# A nanobody against a bacterial DUF493 protein, mutation by mutation

Our target is a bacterial DUF493 domain-containing protein.

Target sequence: MNKENNINKAPNPEEFYKKLHTQLEDHHNFPEDYTFKFIIENNPSLLTDIYKVFDETKNTFSTRESSNGKYISCTIVAFVLDAEHVIRLYKETAKIDGVIML

Starting nanobody, numbered sequentially along the chain like the target: QVQLVESGGGLVQAGGSLRLSCAASRRGVVFGVVAWFRQAPGKEREFVAKIDWGSGSTTYGDSVKGRFTISRDNAEYLVYLQMDSLKPEDTAVYYCAARLFANGYIAEEFFAYWGQGTQVTVSS

Structure prediction before any mutation:
Amino acid sequence: MNKENNINKAPNPEEFYKKLHTQLEDHHNFPEDYTFKFIIENNPSLLTDIYKVFDETKNTFSTRESSNGKYISCTIVAFVLDAEHVIRLYKETAKIDGVIML
Amino acid sequence: QVQLVESGGGLVQAGGSLRLSCAASRRGVVFGVVAWFRQAPGKEREFVAKIDWGSGSTTYGDSVKGRFTISRDNAEYLVYLQMDSLKPEDTAVYYCAARLFANGYIAEEFFAYWGQGTQVTVSS
Repeated sequence: MNKENNINKAPNPEEFYKKLHTQLEDHHNFPEDYTFKFIIENNPSLLTDIYKVFDETKNTFSTRESSNGKYISCTIVAFVLDAEHVIRLYKETAKIDGVIML
Repeated sequence: QVQLVESGGGLVQAGGSLRLSCAASRRGVVFGVVAWFRQAPGKEREFVAKIDWGSGSTTYGDSVKGRFTISRDNAEYLVYLQMDSLKPEDTAVYYCAARLFANGYIAEEFFAYWGQGTQVTVSS
């Protein structure tokens, strides 16, 4: 994996999350369902790790393999309380090695 | 939740120019990366260009380098694809795609939000 490597595995910058927080406050009416999307390498243990992060929420979890079979696309529709709840879930998921944030 | 809407497609003579626009279905949504893809009849979807919203960094597919320019309008939350020196082989449906997080991936599976596409036809 050269030019397509996920540089987003490194810690996310606080500036990004500050902007995301403002965007969430401006464009959402929490509490509401929010859709999270991730890509993982085809490794079932990563699914378990993501499940654990979202276990605190009422959610629907769906997956689909990429056309070449190398990746799994994860879509989680979770009921979230506010913008900070969304951001905490993103930050916790970012701690999992092998998860690509979309 | 969020969908992208493309506009600006149409019929143009070879050698001509066209500008495509992409907007989010919700006003003011900012993505980390926005890209254009295209799909010609009978071919697989191919990467055209991307822009990293934060840094302004751009990347182009080899077949469009020097002819196409991707740009953004921060105030209107729009992304443009300026297409110059158009050739008949540029004929395709053009799709806007995006993701929230910045990364270097250009393959289509790494984009979470997609538009419906806009047809560009370049006549000889």

Every structure and outcome here comes from a computer prediction rather than a laboratory measurement.

## Trial 1: A102Y

We begin in the binder's CDR3 with A102Y, which is predicted to improve binding. The alanine only grazes the target's I7 and N8. Tyrosine reaches P11 in the target's N-terminal loop and F16 on a helix, while binder Y105 picks up target I7. Aromatic rings sit well against proline and phenylalanine, so the gain plausibly comes from covering surface that a methyl group cannot reach. This design becomes the template, the best so far, on which the next mutation is made.

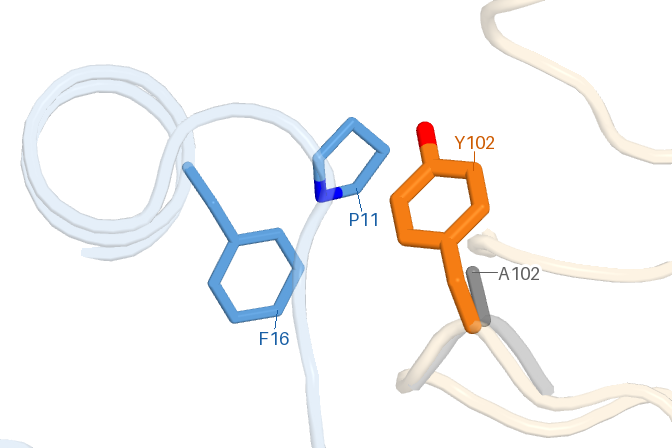
A102Y with target P11 and F16, showing the old side chain in gray, the new one in orange and the target's residues in blue. Dashes in these pictures mark polar contacts in a single prediction; the text goes by what most predictions agree on, which may be fewer bonds.

## Trial 2: R99Y

Also in CDR3, R99Y is predicted to bind far worse. The arginine lies against L102, the target's C-terminal residue, whereas with tyrosine the nanobody has no reliable placement at all. Perhaps a rigid ring cannot fit where a flexible chain does, or perhaps the positive charge matters. We cannot tell which, and the template keeps R99.

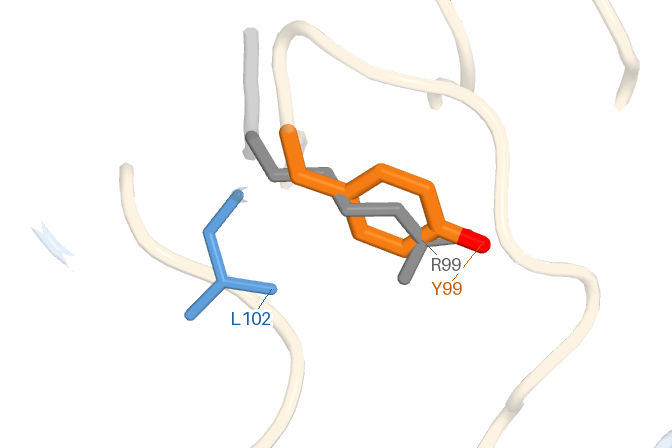
R99Y shown with target L102.

## Trial 3: V29F

Over in CDR1, V29F is expected to help. Valine rests on the target's H27, and phenylalanine extends that contact to Q23, one helical turn away. Binder R26 also settles against H27, although binder Y105 lets go of target I7. The likely advantage is reach, since the longer side chain spans more of the helix face. F29 joins the template.

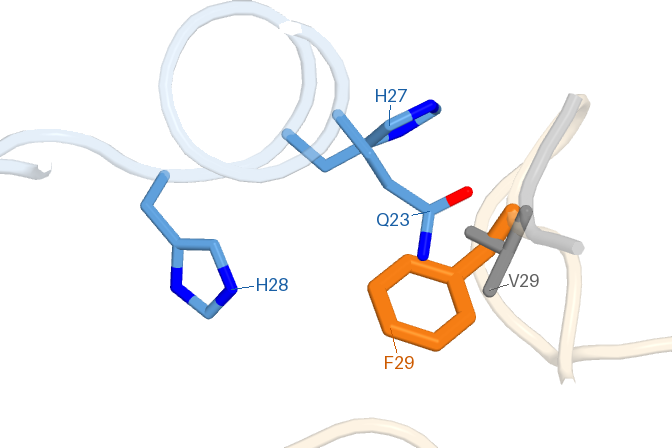
V29F alongside target Q23, H27 and H28.

## Trial 4: F101W and F110L

This CDR3 pair, F101W and F110L, is predicted to impair binding severely. In the template, binder F101 nestles among the target's F16, Y17, Y90, M101 and L102, while binder F110 covers target I39, Y71 and I100. With one ring enlarged and the other removed, no dependable complex emerges. Tryptophan may crowd its pocket and leucine may underfill its patch, but this trial cannot divide the blame. Neither mutation is kept.

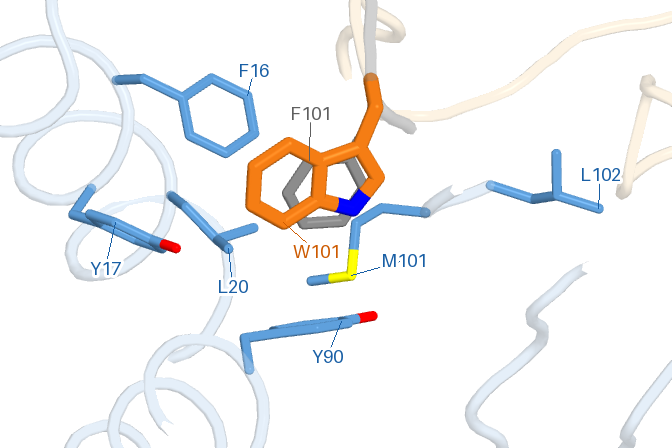
F101W among target F16, Y17, L20, Y90, M101 and L102.

## Trial 5: G28R and V30F

Back in CDR1, G28R and V30F together are predicted to boost binding. Arginine 28, like the glycine before it, only skims the target's Q23 and H27. Phenylalanine 30 retains valine's backbone hydrogen bond to Q23 and adds packing against target F16, K19, L20 and Q23. Binder R27 also makes a backbone hydrogen bond to target H27.

The new ring is a tempting explanation, but replacing a glycine could also steady the loop, and neither mutation is tested alone. Both enter the template.

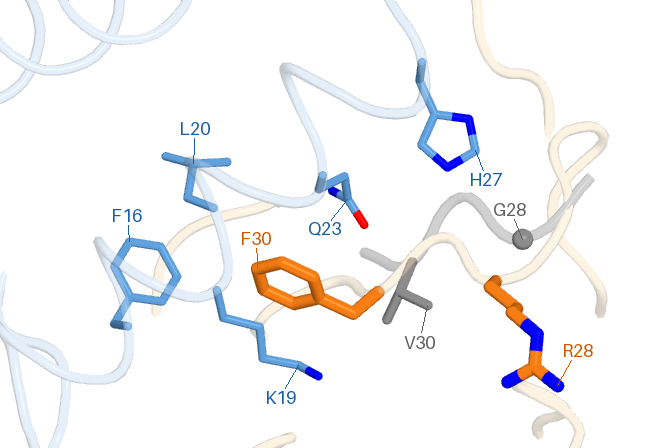
V30F and G28R with target F16, K19, L20, Q23 and H27.

## Trial 6: G104D

With G104D in CDR3, predicted binding is about the same. Glycine has no lasting contact with the target, while aspartate leans on the target's K9 and forms a salt bridge with it. Meanwhile, binder Y102 loses target P11. The changes may cancel, or an exposed ion pair may be worth little when water already serves both charges well. The template stays as it is.

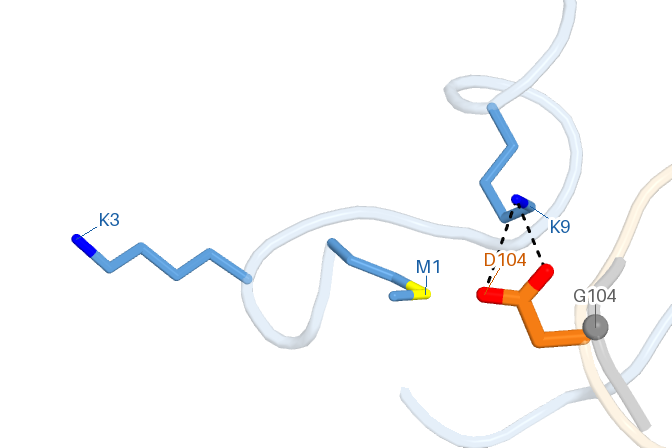
G104D near target M1, K3 and K9.

## Trial 7: F110L

Now F110L appears on its own, and it is expected to hurt. Leucine still meets the target's I39 and I100 but misses Y71. Binder L100 gains contact with target L20, while binder N103 loses its hydrogen bond to the backbone of target M101. It seems that this patch at the target's strands favors a broad aromatic face over a smaller hydrophobic group. We keep F110.

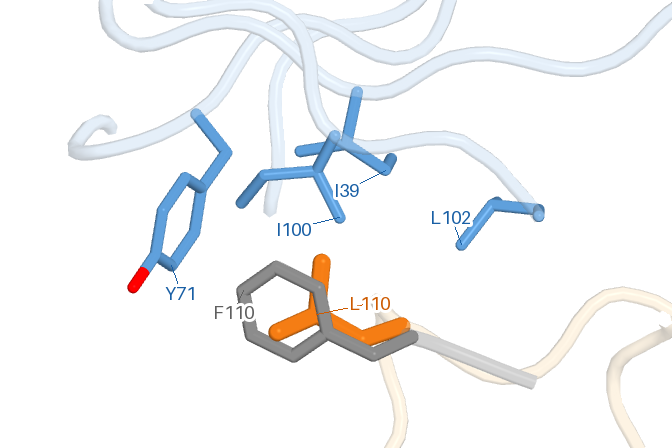
F110L with target I39, Y71, I100 and L102.

## Trial 8: F101V

Shrinking the CDR3 side chain with F101V is predicted to diminish binding sharply. Of the pocket that phenylalanine occupies, valine holds only target M101, giving up F16, Y17, Y90 and L102. The surroundings rearrange too: binder L100 meets target M101 and L102, binder E109 meets target S66, and binder N103 loses its hydrogen bond to M101.

Those new contacts evidently cannot make up for the ring, which suggests that F101 anchors the loop. It stays in the template.

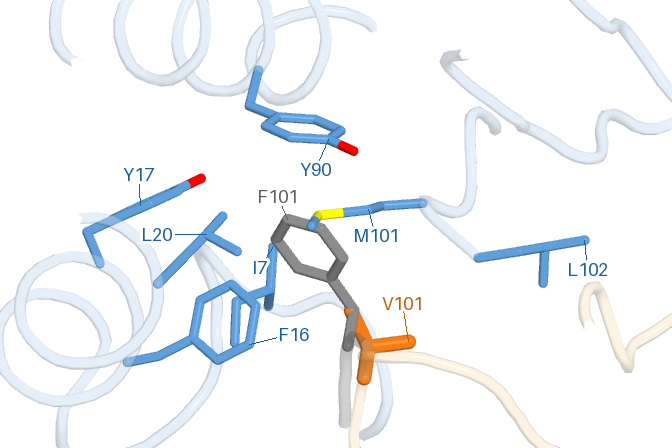
F101V surrounded by target I7, F16, Y17, L20, Y90, M101 and L102.

## Trial 9: G104D and Y105F

Combining G104D with Y105F in CDR3 leaves predicted binding essentially unchanged. The aspartate again forms a salt bridge with target K9. Phenylalanine 105 keeps tyrosine's contact with target I100 and adds I7. The tyrosine hydroxyl appears dispensable in this setting, yet the extra contacts bring no clear benefit. Neither mutation is carried forward.

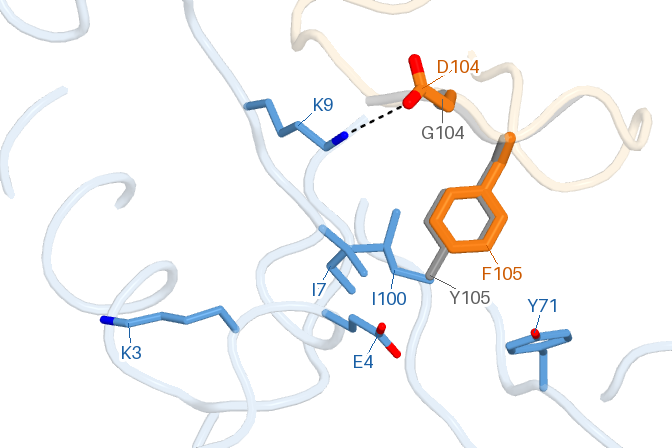
Y105F and G104D with target K3, E4, I7, K9, Y71 and I100.

## Trial 10: Y105F and E109F

When Y105F is paired with E109F, also in CDR3, the nanobody is predicted to bind much worse. Position 105 leaves target I100 and merely brushes E4. Glutamate 109 sits at the fringe of target I39, Y71 and L102, and its replacement finds no stable partner.

Because Y105F is tolerated in the previous trial, suspicion falls on E109F, though the combination could be responsible. The glutamate may help shape the loop, but its slight contacts do not explain so large a loss. The template is unchanged.

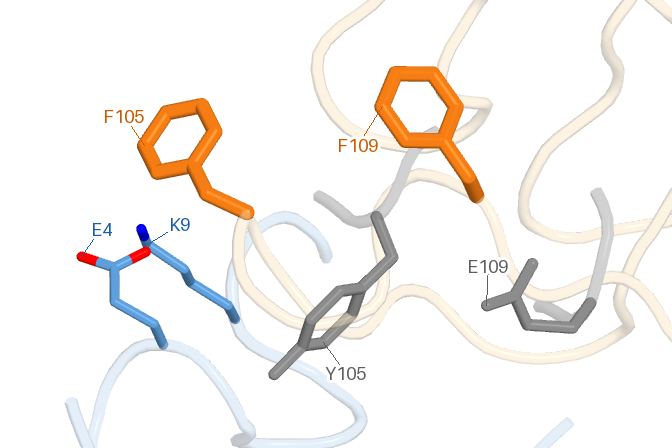
Y105F and E109F with target E4 and K9, the old binder laid onto the new pose.

## Trial 11: F29Q and T59D

F29Q in CDR1, together with T59D in CDR2, is expected neither to help nor to hurt. Glutamine 29 still lies against target H27 and now hydrogen-bonds to both Q23 and H27. Position 59 has no persistent target contact with either side chain. So this polar stretch of helix seems to accept either a ring or an amide, provided it is long enough. The template retains F29 and T59.

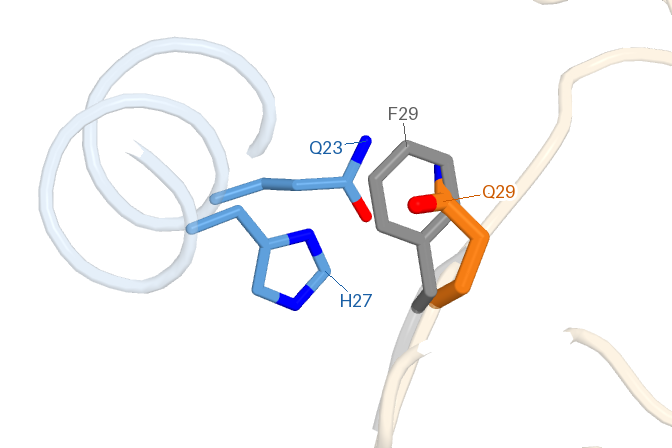
F29Q beside target Q23 and H27.

## Trial 12: F30L and F101L

Making F30L in CDR1 and F101L in CDR3 is predicted to impair binding greatly. The original rings both touch target F16, with F30 lying along the helix and F101 reaching into the pocket beside it. With leucines there, the nanobody has no trustworthy position on the target. The valine result makes position 101 a likely contributor, but a cost at position 30 remains possible. Both phenylalanines stay.

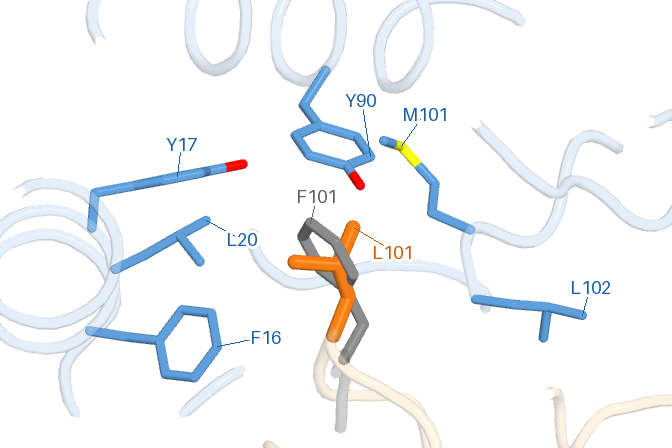
F101L among target F16, Y17, L20, Y90, M101 and L102.

## Trial 13: L100F

For L100F in CDR3, the prediction shows no real change in binding. Leucine sits loosely near the target's F16, Q23, Y34, Y90 and L102, and phenylalanine makes firm contact with target L20. There appears to be room for a ring here, but little reward for filling it. L100 remains in the template.

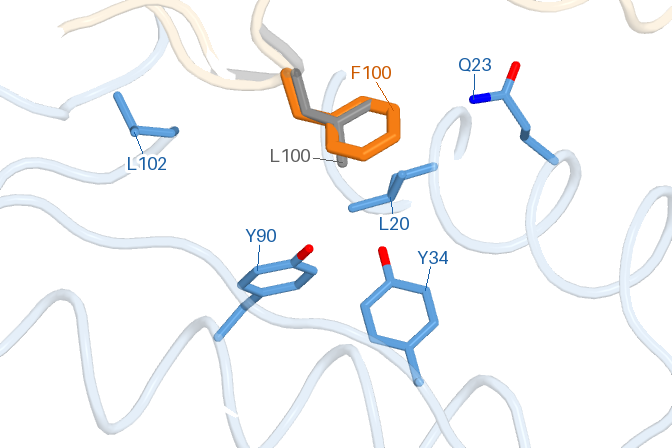
L100F with target L20, Q23, Y34, Y90 and L102.

## Trial 14: L100W and N103Y

The CDR3 mutations L100W and N103Y are predicted to diminish binding. Tryptophan turns leucine's loose fit into packing on target L20, Q23 and L102. Tyrosine 103 preserves the hydrogen bond to the backbone of target M101 and also rests on target N6, I100 and M101. Binder Y102, however, loses target P11.

Notice that a richer set of contacts need not mean a better design. The added bulk may strain the loop, though we cannot assign that to either mutation. Both are dropped.

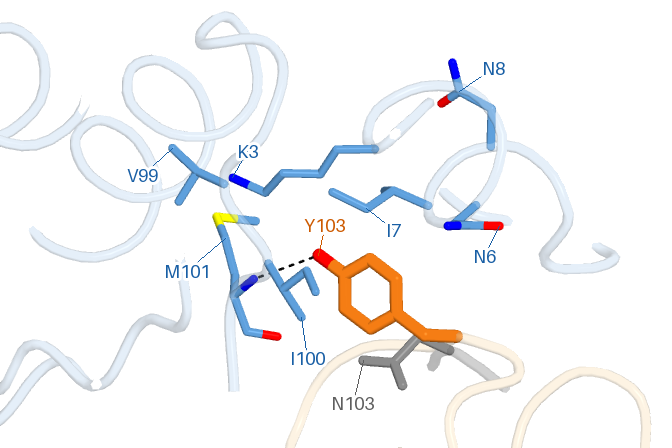
N103Y with target K3, N6, I7, N8, V99, I100 and M101.

## Trial 15: F30Y

Adding a hydroxyl in CDR1 with F30Y makes little difference to predicted binding. Tyrosine keeps the backbone hydrogen bond to target Q23 and the packing on K19, but no longer packs against F16, L20 or Q23. That cautions us against crediting each of phenylalanine's contacts, since a ring beside the helix may be enough. The template keeps F30.

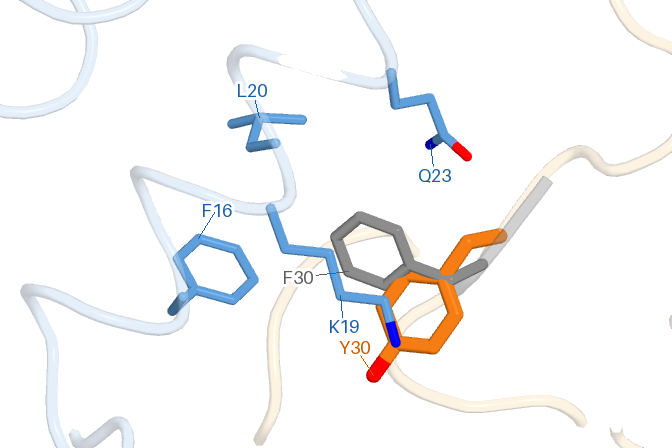
F30Y next to target F16, K19, L20 and Q23.

## Trial 16: L100E

With L100E in CDR3, the design is predicted to bind worse. Glutamate replaces leucine's light contacts with a hydrogen bond to target Q23, and binder A112 loses its packing on target K37. Placing a charge in these largely nonpolar surroundings probably costs more than the hydrogen bond returns. We stay with leucine.

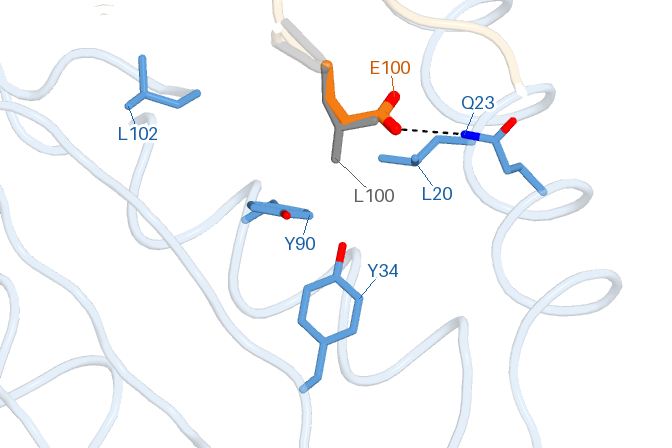
L100E with target L20, Q23, Y34, Y90 and L102.

## Trial 17: W53L and L100V

Together, W53L in CDR2 and L100V in CDR3 are expected to hurt. Tryptophan 53 lies against target K19, a contact that leucine does not sustain. Valine 100 packs on target F16, which leucine only grazes. Losing a broad ring against the lysine's hydrocarbon chain could explain the result, but so could a β-branched residue altering CDR3. Neither mutation is adopted.

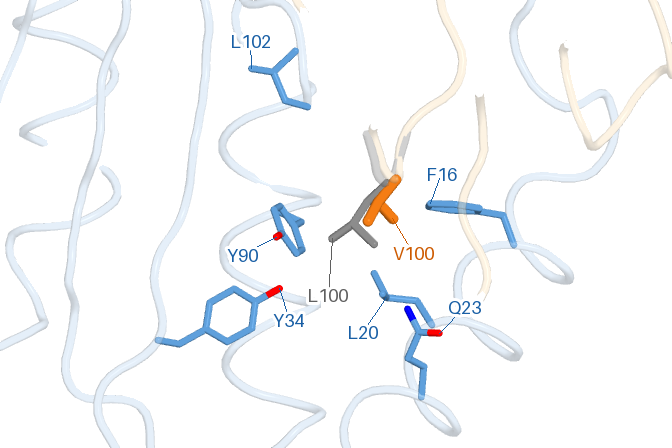
L100V with target F16, L20, Q23, Y34, Y90 and L102.

## The resulting design

The best design overall is the template from trial 5, carrying G28R, V29F, V30F and A102Y. It is predicted to bind far better than the starting nanobody, and its interface is modelled with confidence.

Final sequence: QVQLVESGGGLVQAGGSLRLSCAASRRRFFFGVVAWFRQAPGKEREFVAKIDWGSGSTTYGDSVKGRFTISRDNAEYLVYLQMDSLKPEDTAVYYCAARLFYNGYIAEEFFAYWGQGTQVTVSS

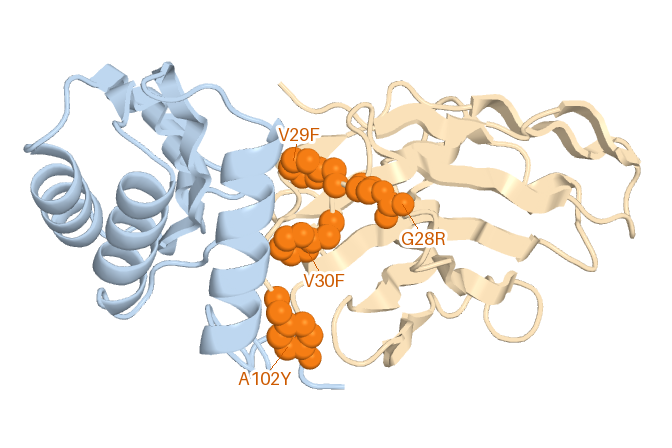
The whole final complex, with the target in pale blue, the binder in pale orange and the side chains that differ from the start as orange spheres.

## What this target wants from a binder

The predictions favor an aromatic core in CDR3. Binder F101 fills the pocket formed by target F16, Y17, Y90, M101 and L102, and binder F110 covers target I39, Y71 and I100. Around them, the favored arrangement has binder R99 against target L102, a tyrosine at 102 against target A10 and P11, and a ring at 105 on target I100. Binder N103 hydrogen-bonds to the backbone of target M101, and binder A112 rests on target K37 and L102.

Along the target's helix, the predictions favor a side chain at binder position 29 that reaches Q23 and H27, whether phenylalanine or glutamine, and an aromatic ring at 30, tested in the company of R28. Binder R26 and R27 hold target H27, while binder W53 covers target K19.

They disfavor shrinking F101 or F110, putting tyrosine at 99 or glutamate at 100, and probably putting phenylalanine at 109. Position 100 does best with leucine or phenylalanine. A salt bridge to target K9 brings no clear predicted gain, and adding bulk at both 100 and 103 is best avoided.